Mutating a minibinder against an ArsR/SmtB family transcription factor

The target is an ArsR/SmtB family transcription factor from Demequina, possibly just one domain of it, and the binder is a helical minibinder of 72 residues.

Target sequence: MDSPLTALAALAHPVRFAMIDWLVPGGTHAGDLSLSAQAAFGISPARASQHLGVLARAELVDHRPDGTWRWYSINDGGGESVAAWLAEVGLSGRGAGR

Starting design: MTIEEIDQFYDELIEDAKNGEFFKEDLPMAMDIAFPGQSEREIAYKLYEEHGGDLEKVLEEYKKVSKEIAAQ

This is the structural model for those sequences.
């Protein structure tokens, strides 16, 4: 089936949910996200790295080279399958007409 | 990161790899967290090829490199 399940699974964690929220104003590099996660949740840098990996593999975040740094940002299309699925089944407050 | 923090960082990722929870695509991000703004990512991808895709060995070798850099 479509990627809505993959995206939902990736979002279903407090740290990963927060990382998405932190990226809403704009992208940043992985070290900033790691430090924010350590400060907010008390997790290790390795755990933060794995959470970013889950988000990236689910295509919810993009990453690209920026000189010697790697920049991370929300993937604009990453939530499209979830949004469509929620509308289709009526969970977005507007059910699909049938 | 201190030498001890580097050890812990890579040891946790090696355990992830043993459990099938660390992938080739995770290498650039892990390097960004360990050494922000450095080009060690290219070294990790080279080591990946040299070790025939054995992520545990790549992480072990990169742990050694990272500790050498941190000791300077």
């Amino acid at each position: 089936m479509d990627s809505p399940l993959t995206a939902l699974a990736a979002l279903a964690h407090p740290v990963r949910f927060a990382m998405i929220d932190w990226l809403v104003p704009g992208g940043t590099h992985a070290g900033d996200l790691s430090l924010s996660a350590q400060a907010a949740f008390g997790i290790s840098p390795a755990r933060a790295s794995q959470h970013l990996g889950v988000l990236a593999r689910a295509e919810l975040v993009d990453h690209r080279p920026d000189g010697t740094w790697r920049w991370y940002s929300i993937n604009d299309g990453g939530g499209e399958s979830v949004a469509a699925w929620l509308a289709e089944v009526g969970l977005s407050g507007r059910g699909a007409g049938r | 990161m201190t030498i001890e923090e580097i050890d812990q960082f890579y040891d946790e990722l090696i355990e992830d790899a043993k459990n099938g929870e660390f992938f080739k695509e995770d290498l650039p991000m892990a390097m960004d967290i360990a050494f922000p703004g450095q080009s060690e990512r290219e070294i990790a991808y080279k080591l990946y090829e040299e070790h025939g895709g054995d992520l545990e060995k790549v992480l072990e070798e990169y742990k050694k490199v990272s500790k050498e850099i941190a000791a300077q």

Every structure here, and every verdict on whether a mutation strengthens, weakens or maintains binding, is computed rather than measured.

In the starting design, binder helix 1 lays F9, E12, L13 and D16 along the target stretch from S44 to Q50, with both acidic residues pairing with target R47. Binder F23, in the following loop, and D26, on helix 2, meet target R57. Further along that helix, M29 rests on target L52, G53 and Y72, while D32 reaches target R70 and Y72. The binder's next loop and its helix 3 residue R41 lie beside target T68 and W69.

Each mutant is made from the working design, the best one so far, and compared with it. Mutations always refer to the binder.

1. The first mutant combines A30V, I33T and G37P. On binder helix 2, A30 grazes target S49 and I33 rests against target A30, S34 and S49; the backbone of loop residue G37 hydrogen-bonds to target T68. Set against the starting design, this variant is predicted to be a much weaker binder. It has no reliable modelled placement. Crowding at position 30, a polar group at 33 or a stiffened loop could each contribute.

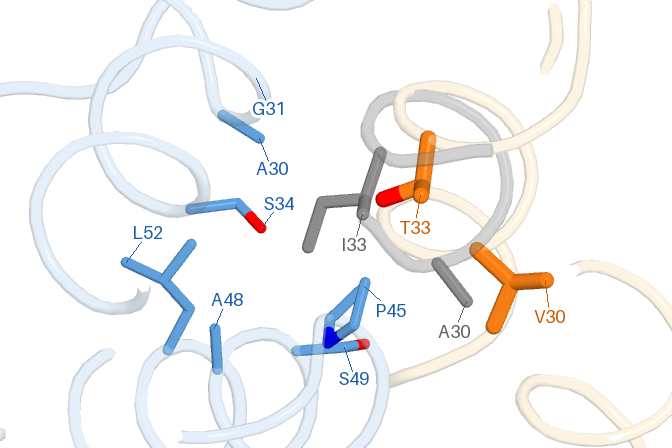
Binder I33T and A30V near target A30, S34 and S49, with old side chains in gray, new ones in orange and target residues in blue. Throughout, dashed lines are the polar contacts of just the one model drawn; the text counts only contacts that most of the models share.

2. D7E, F35Q and R41Q come together. Binder D7 and F35 make no lasting target contact, while R41 hydrogen-bonds to the target's T68 backbone, leans on its W69 and sits near its R70. Against the target, this form is predicted to perform better, and it becomes the working design. Binder Q41 hydrogen-bonds to target R70, and binder D32 trades its hydrogen bond with target Y72 for one with the R70 backbone. Relief of repulsion between two arginines is a plausible reason, though R41Q is not tested alone.

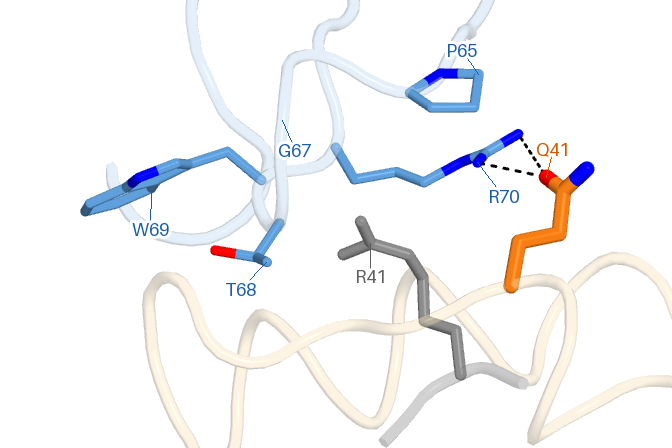
Binder R41Q beside target T68, W69 and R70.

3. Next are F23R, M29L and G37P. Binder F23 lies against target R57, M29 against target S49, L52 and Y72, and G37 bonds to target T68. With these mutations, the binder's predicted hold loosens, so they are dropped. L29 keeps methionine's partners, but R23 brings a positive charge close to target R57 and P37 loses the backbone bond, as does its neighbor Q38. Repulsion and a disturbed loop are the likely costs.

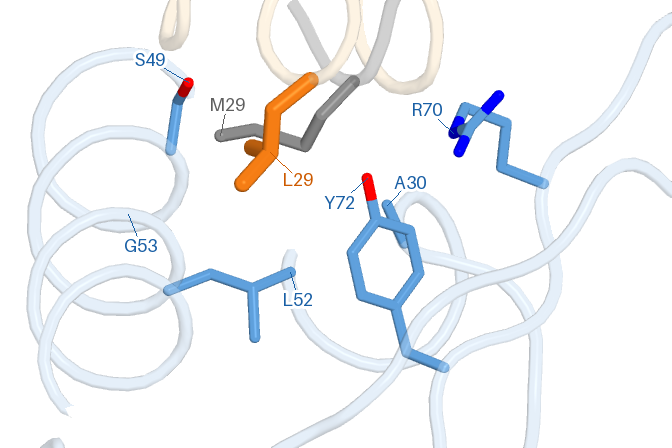
Binder M29L among target S49, L52 and Y72.

4. E12N changes a helix 1 glutamate that hydrogen-bonds to target S44, touches A46 and forms a salt bridge with R47. E12N on the binder: predicted binding far down from the working design. No dependable bound structure emerges. Asparagine is shorter and uncharged, so it probably cannot serve both the serine and the arginine.

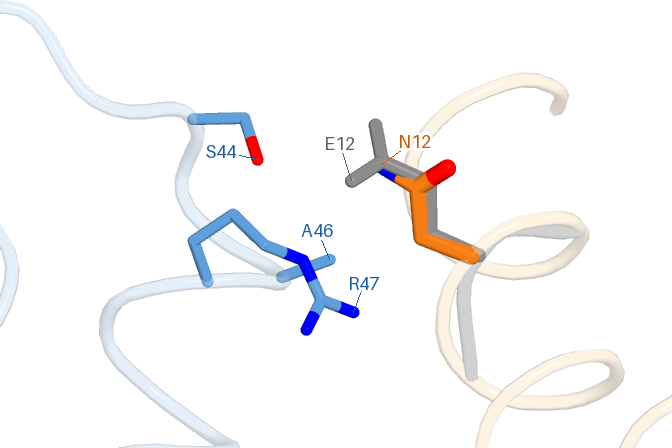
Binder E12N with target S44, A46 and R47.

5. D26N and G37P are joined by Q41R, a return to the original residue. Binder D26 forms a salt bridge with target R57, while G37 and Q41 hydrogen-bond to target T68 and R70, respectively. Set against the working design, this variant is a far weaker binder in the prediction. The binder shifts: N26 bonds to target Q50, P37 has no stable partner, and R41 again faces target R70. Losing an attractive charge pair while restoring a repulsive one may explain much of this.

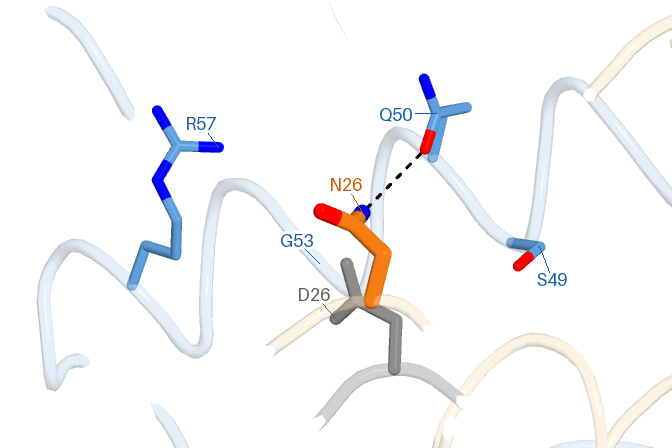
Binder D26N near target Q50 and R57.

6. E12Q puts an amide of similar size in place of the glutamate that meets target S44, A46 and R47. Against the target, the E12Q form is expected to perform far worse than the working design. Its position on the target is uncertain. Because glutamine preserves the length, the result suggests that the negative charge itself matters.

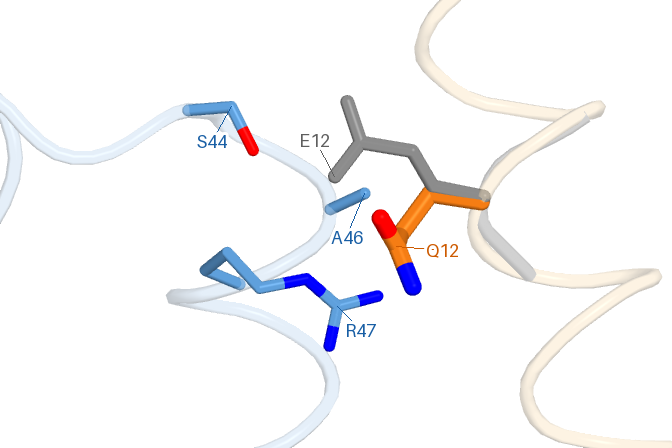
Binder E12Q with target S44, A46 and R47.

7. This mutant carries D16P, F23L and D32V. Binder D16 pairs with target R47, F23 leans on target R57, and D32 touches target W69 and R70, bonding to the latter's backbone. With these mutations, the modelled hold on the target loosens greatly, and no trustworthy contacts can be read. Proline may distort helix 1, and two acids disappear from beside target arginines, but the effects cannot be separated.

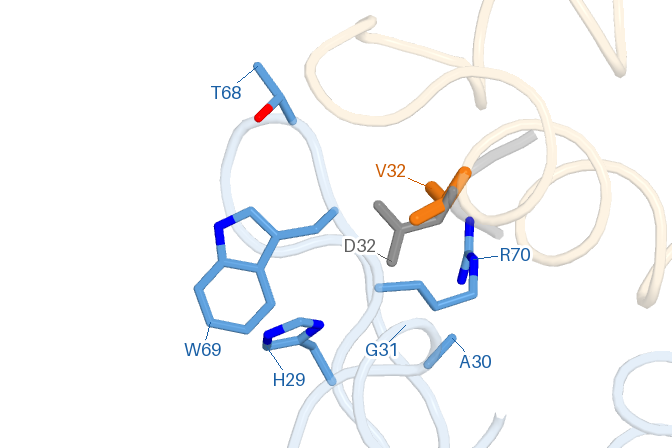
Binder D32V near target A30, W69 and R70.

8. E12D shortens the side chain that contacts target S44, A46 and R47 by one carbon, keeping its charge. E12D on the binder: computed binding down from the working design. D12 still touches target A46 but makes neither the hydrogen bond nor the salt bridge. The loss is milder than with either amide, suggesting that charge helps even when the reach is too short for direct pairing.

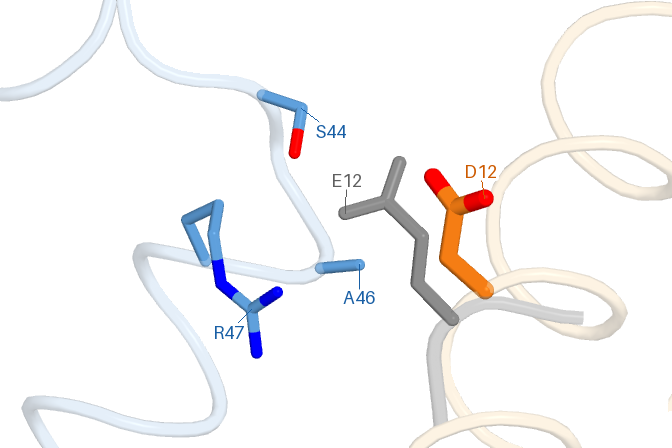
Binder E12D with target S44, A46 and R47.

9. F23W, D26E and Q41D alter both binder residues that meet target R57, along with the glutamine bonded to target R70. This variant, set against the working design, is a much weaker predicted binder. It cannot be placed with confidence. An aspartate near target R70 looks attractive on charge alone, but any benefit may be outweighed by two larger side chains around target R57.

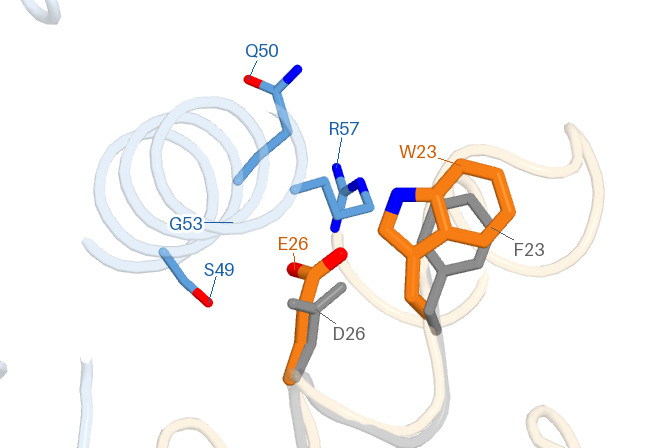
Binder D26E and F23W near target Q50, G53 and R57.

10. M29I replaces the helix 2 methionine that lies against target S49, L52 and Y72. Against the target, the M29I form is predicted to perform far better, and it becomes the working design. I29 keeps target L52 and Y72 and exchanges S49 for H63. Elsewhere, binder F9 picks up target S49 and Q41 settles against target R70, while D32 gives up target W69 and its bond to the R70 backbone. The branched, less flexible isoleucine probably fits this largely hydrophobic patch more snugly.

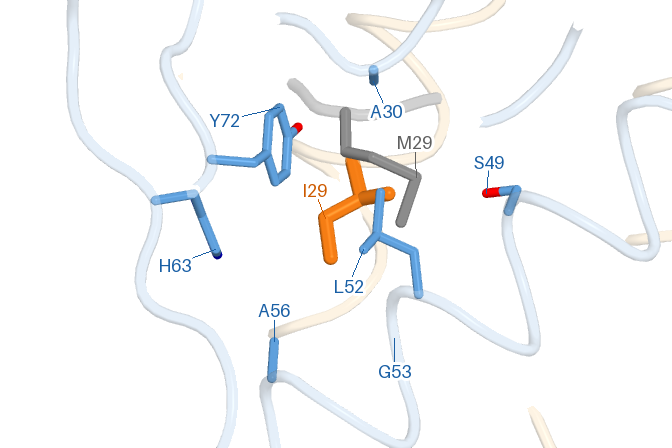
Binder M29I among target S49, L52, H63 and Y72.

11. F9V, D26M and A30V follow. Binder F9 covers target P45, A46 and S49, D26 pairs with target R57, and binder A30 just brushes target S49. With these mutations, the predicted hold loosens sharply, leaving no convincing bound arrangement. Valine offers less surface than a phenyl ring and methionine cannot form a salt bridge; either could contribute, as could added bulk at position 30.

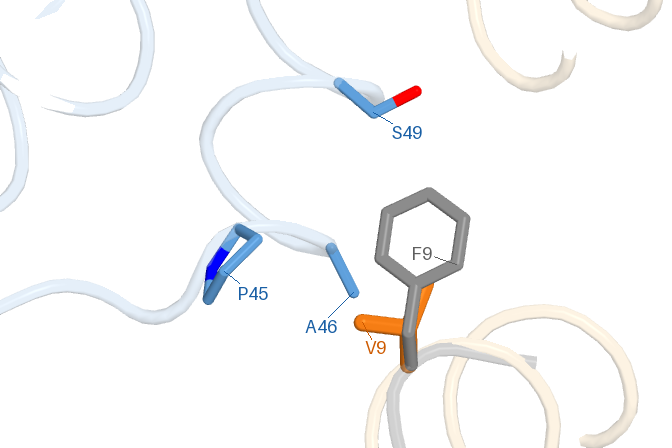
Binder F9V beside target P45, A46 and S49.

12. F9M, E12D and D26E change the ring lying over target P45, A46 and S49 and two acids paired with target R47 and R57. These mutations on the binder: predicted binding far down from the working design. The modelled complex is too uncertain to interpret. E12D is already unfavorable alone in an earlier background, and the other two may compound it, even though every charge is preserved.

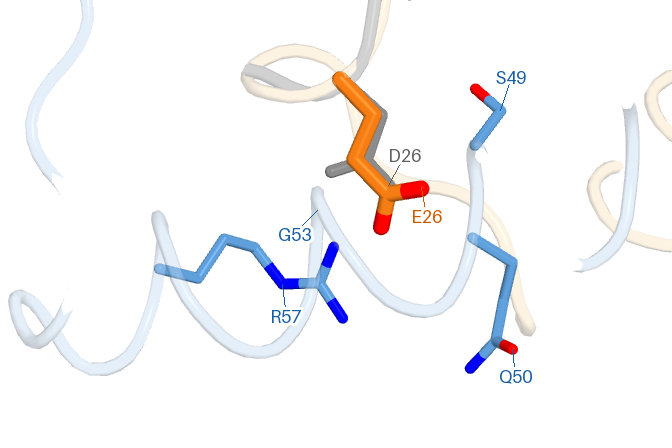
Binder D26E near target Q50, G53 and R57.

13. A30E places a longer, charged side chain where binder alanine only skims target S49. The A30E variant, set against the working design, is computed to be a far weaker binder. No reliable placement is found. Although target R70 is in the vicinity, there may be too little room or water here for a carboxylate. A light contact need not mean that a position is free to change.

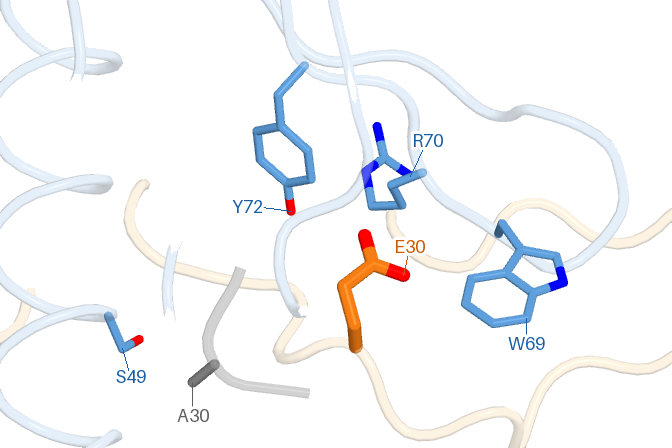
Binder A30E near target S49, W69, R70 and Y72.

14. D32W replaces an aspartate that now rests on target R70 and hydrogen-bonds to target Y72. Against the target, the D32W form is predicted to perform far worse than the working design. Its contacts remain unresolved. The bulky indole probably fits poorly where a small acid can accept the tyrosine's hydrogen bond and complement the arginine's charge.

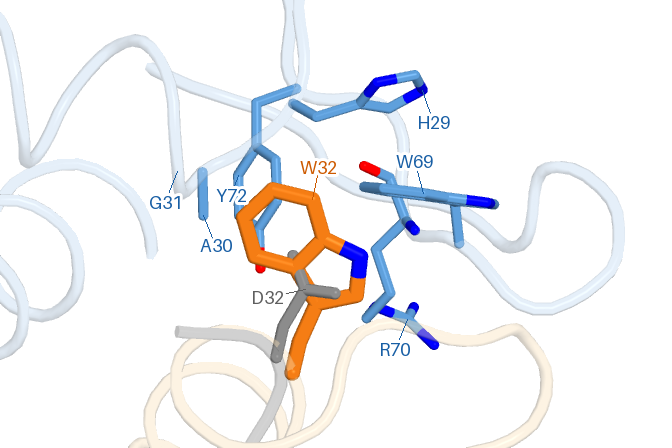
Binder D32W near target W69, R70 and Y72.

15. D26E, on its own, lengthens the acid paired with target R57 by one carbon. With D26E, the binder's computed hold on the target loosens greatly. E26 leaves R57 to form a salt bridge with target R16, bond to target Q50 and touch target V54. Meanwhile binder F9, I29 and G37 lose their contacts with target S49, H63 and T68, respectively. The new pairing seems to come at the expense of the fit across the interface.

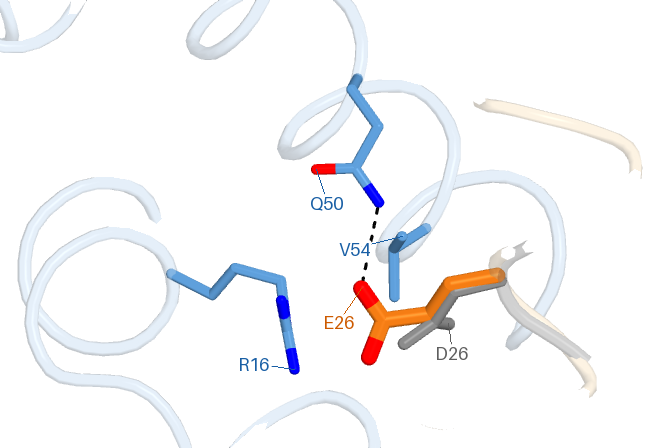
Binder D26E with target R16, Q50 and V54.

16. D16E lengthens the helix 1 aspartate that forms a salt bridge with target R47. D16E on the binder: predicted binding down from the working design. E16 retains the bridge, and both it and binder L13 gain contact with target Q50. These contacts do not explain the decline.

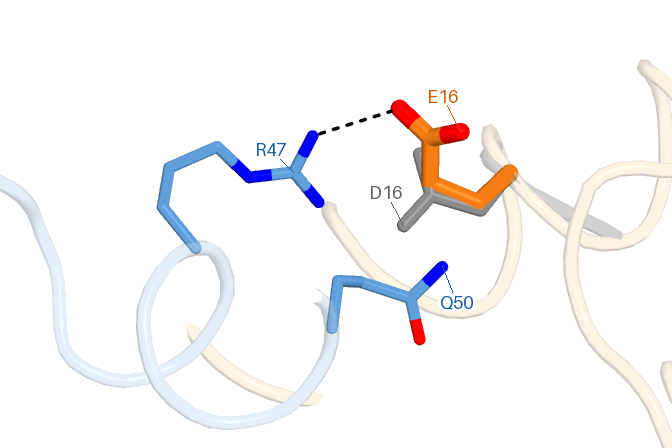
Binder D16E beside target R47 and Q50.

17. D16E is combined with I33V and G37P. Binder D16 pairs with target R47, I33 sits on target A30 and S49, and G37 bonds to target T68. Set against the working design, this variant is expected to be a weaker binder. E16 keeps its bridge, V33 touches target P45 and S49, and binder D32 gains a salt bridge with target R70, but P37 and Q38 lose the bonds to target T68. The loop change may contribute, although D16E is unfavorable by itself.

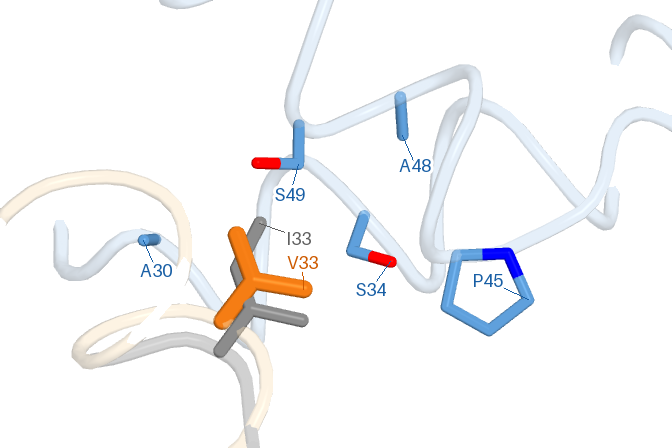
Binder I33V near target A30, P45 and S49.

The best design overall is mutant 10, which carries D7E, F35Q and R41Q from mutant 2 together with M29I. It is predicted to bind far better than the starting design, and its interface is modelled with confidence.

Final design: MTIEEIEQFYDELIEDAKNGEFFKEDLPIAMDIAQPGQSEQEIAYKLYEEHGGDLEKVLEEYKKVSKEIAAQ

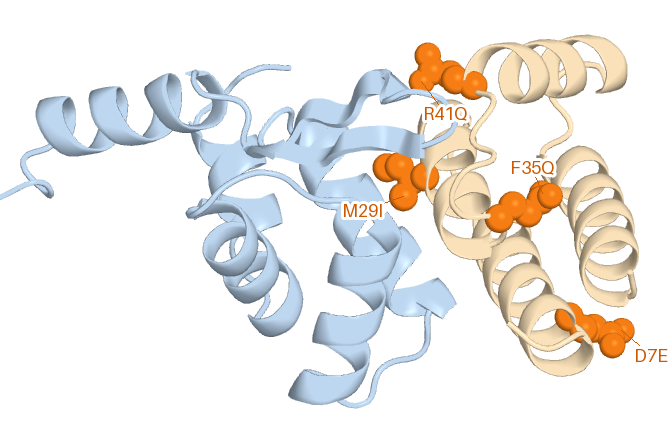
The final complex, with the target in pale blue, the binder in pale orange and the side chains changed by D7E, M29I, F35Q and R41Q as orange spheres.

For this target, the predictions favor a hydrophobic center flanked by acids of particular lengths. Isoleucine at binder position 29, against target L52, H63 and Y72, is the one gain traced to a single mutation. Binder F9, L13, F23 and I33 supply further nonpolar contact, though none is tested individually. The preferred acids are glutamate at 12 for target S44 and R47, aspartate at 16 for target R47, aspartate at 26 for target R57, and aspartate at 32 beside target R70 and Y72. The favored binder also keeps a small alanine at 30, glycine at 37 in the loop whose backbone bonds to target T68, and neutral glutamine at 41 facing target R70.

The predictions disfavor neutralizing or shortening binder E12, lengthening D16 or D26, and placing glutamate at 30 or tryptophan at 32. On the less direct evidence of combined mutations, they also argue against proline at 16 or 37, and against arginine at 23 or 41, where it would face an arginine of the target.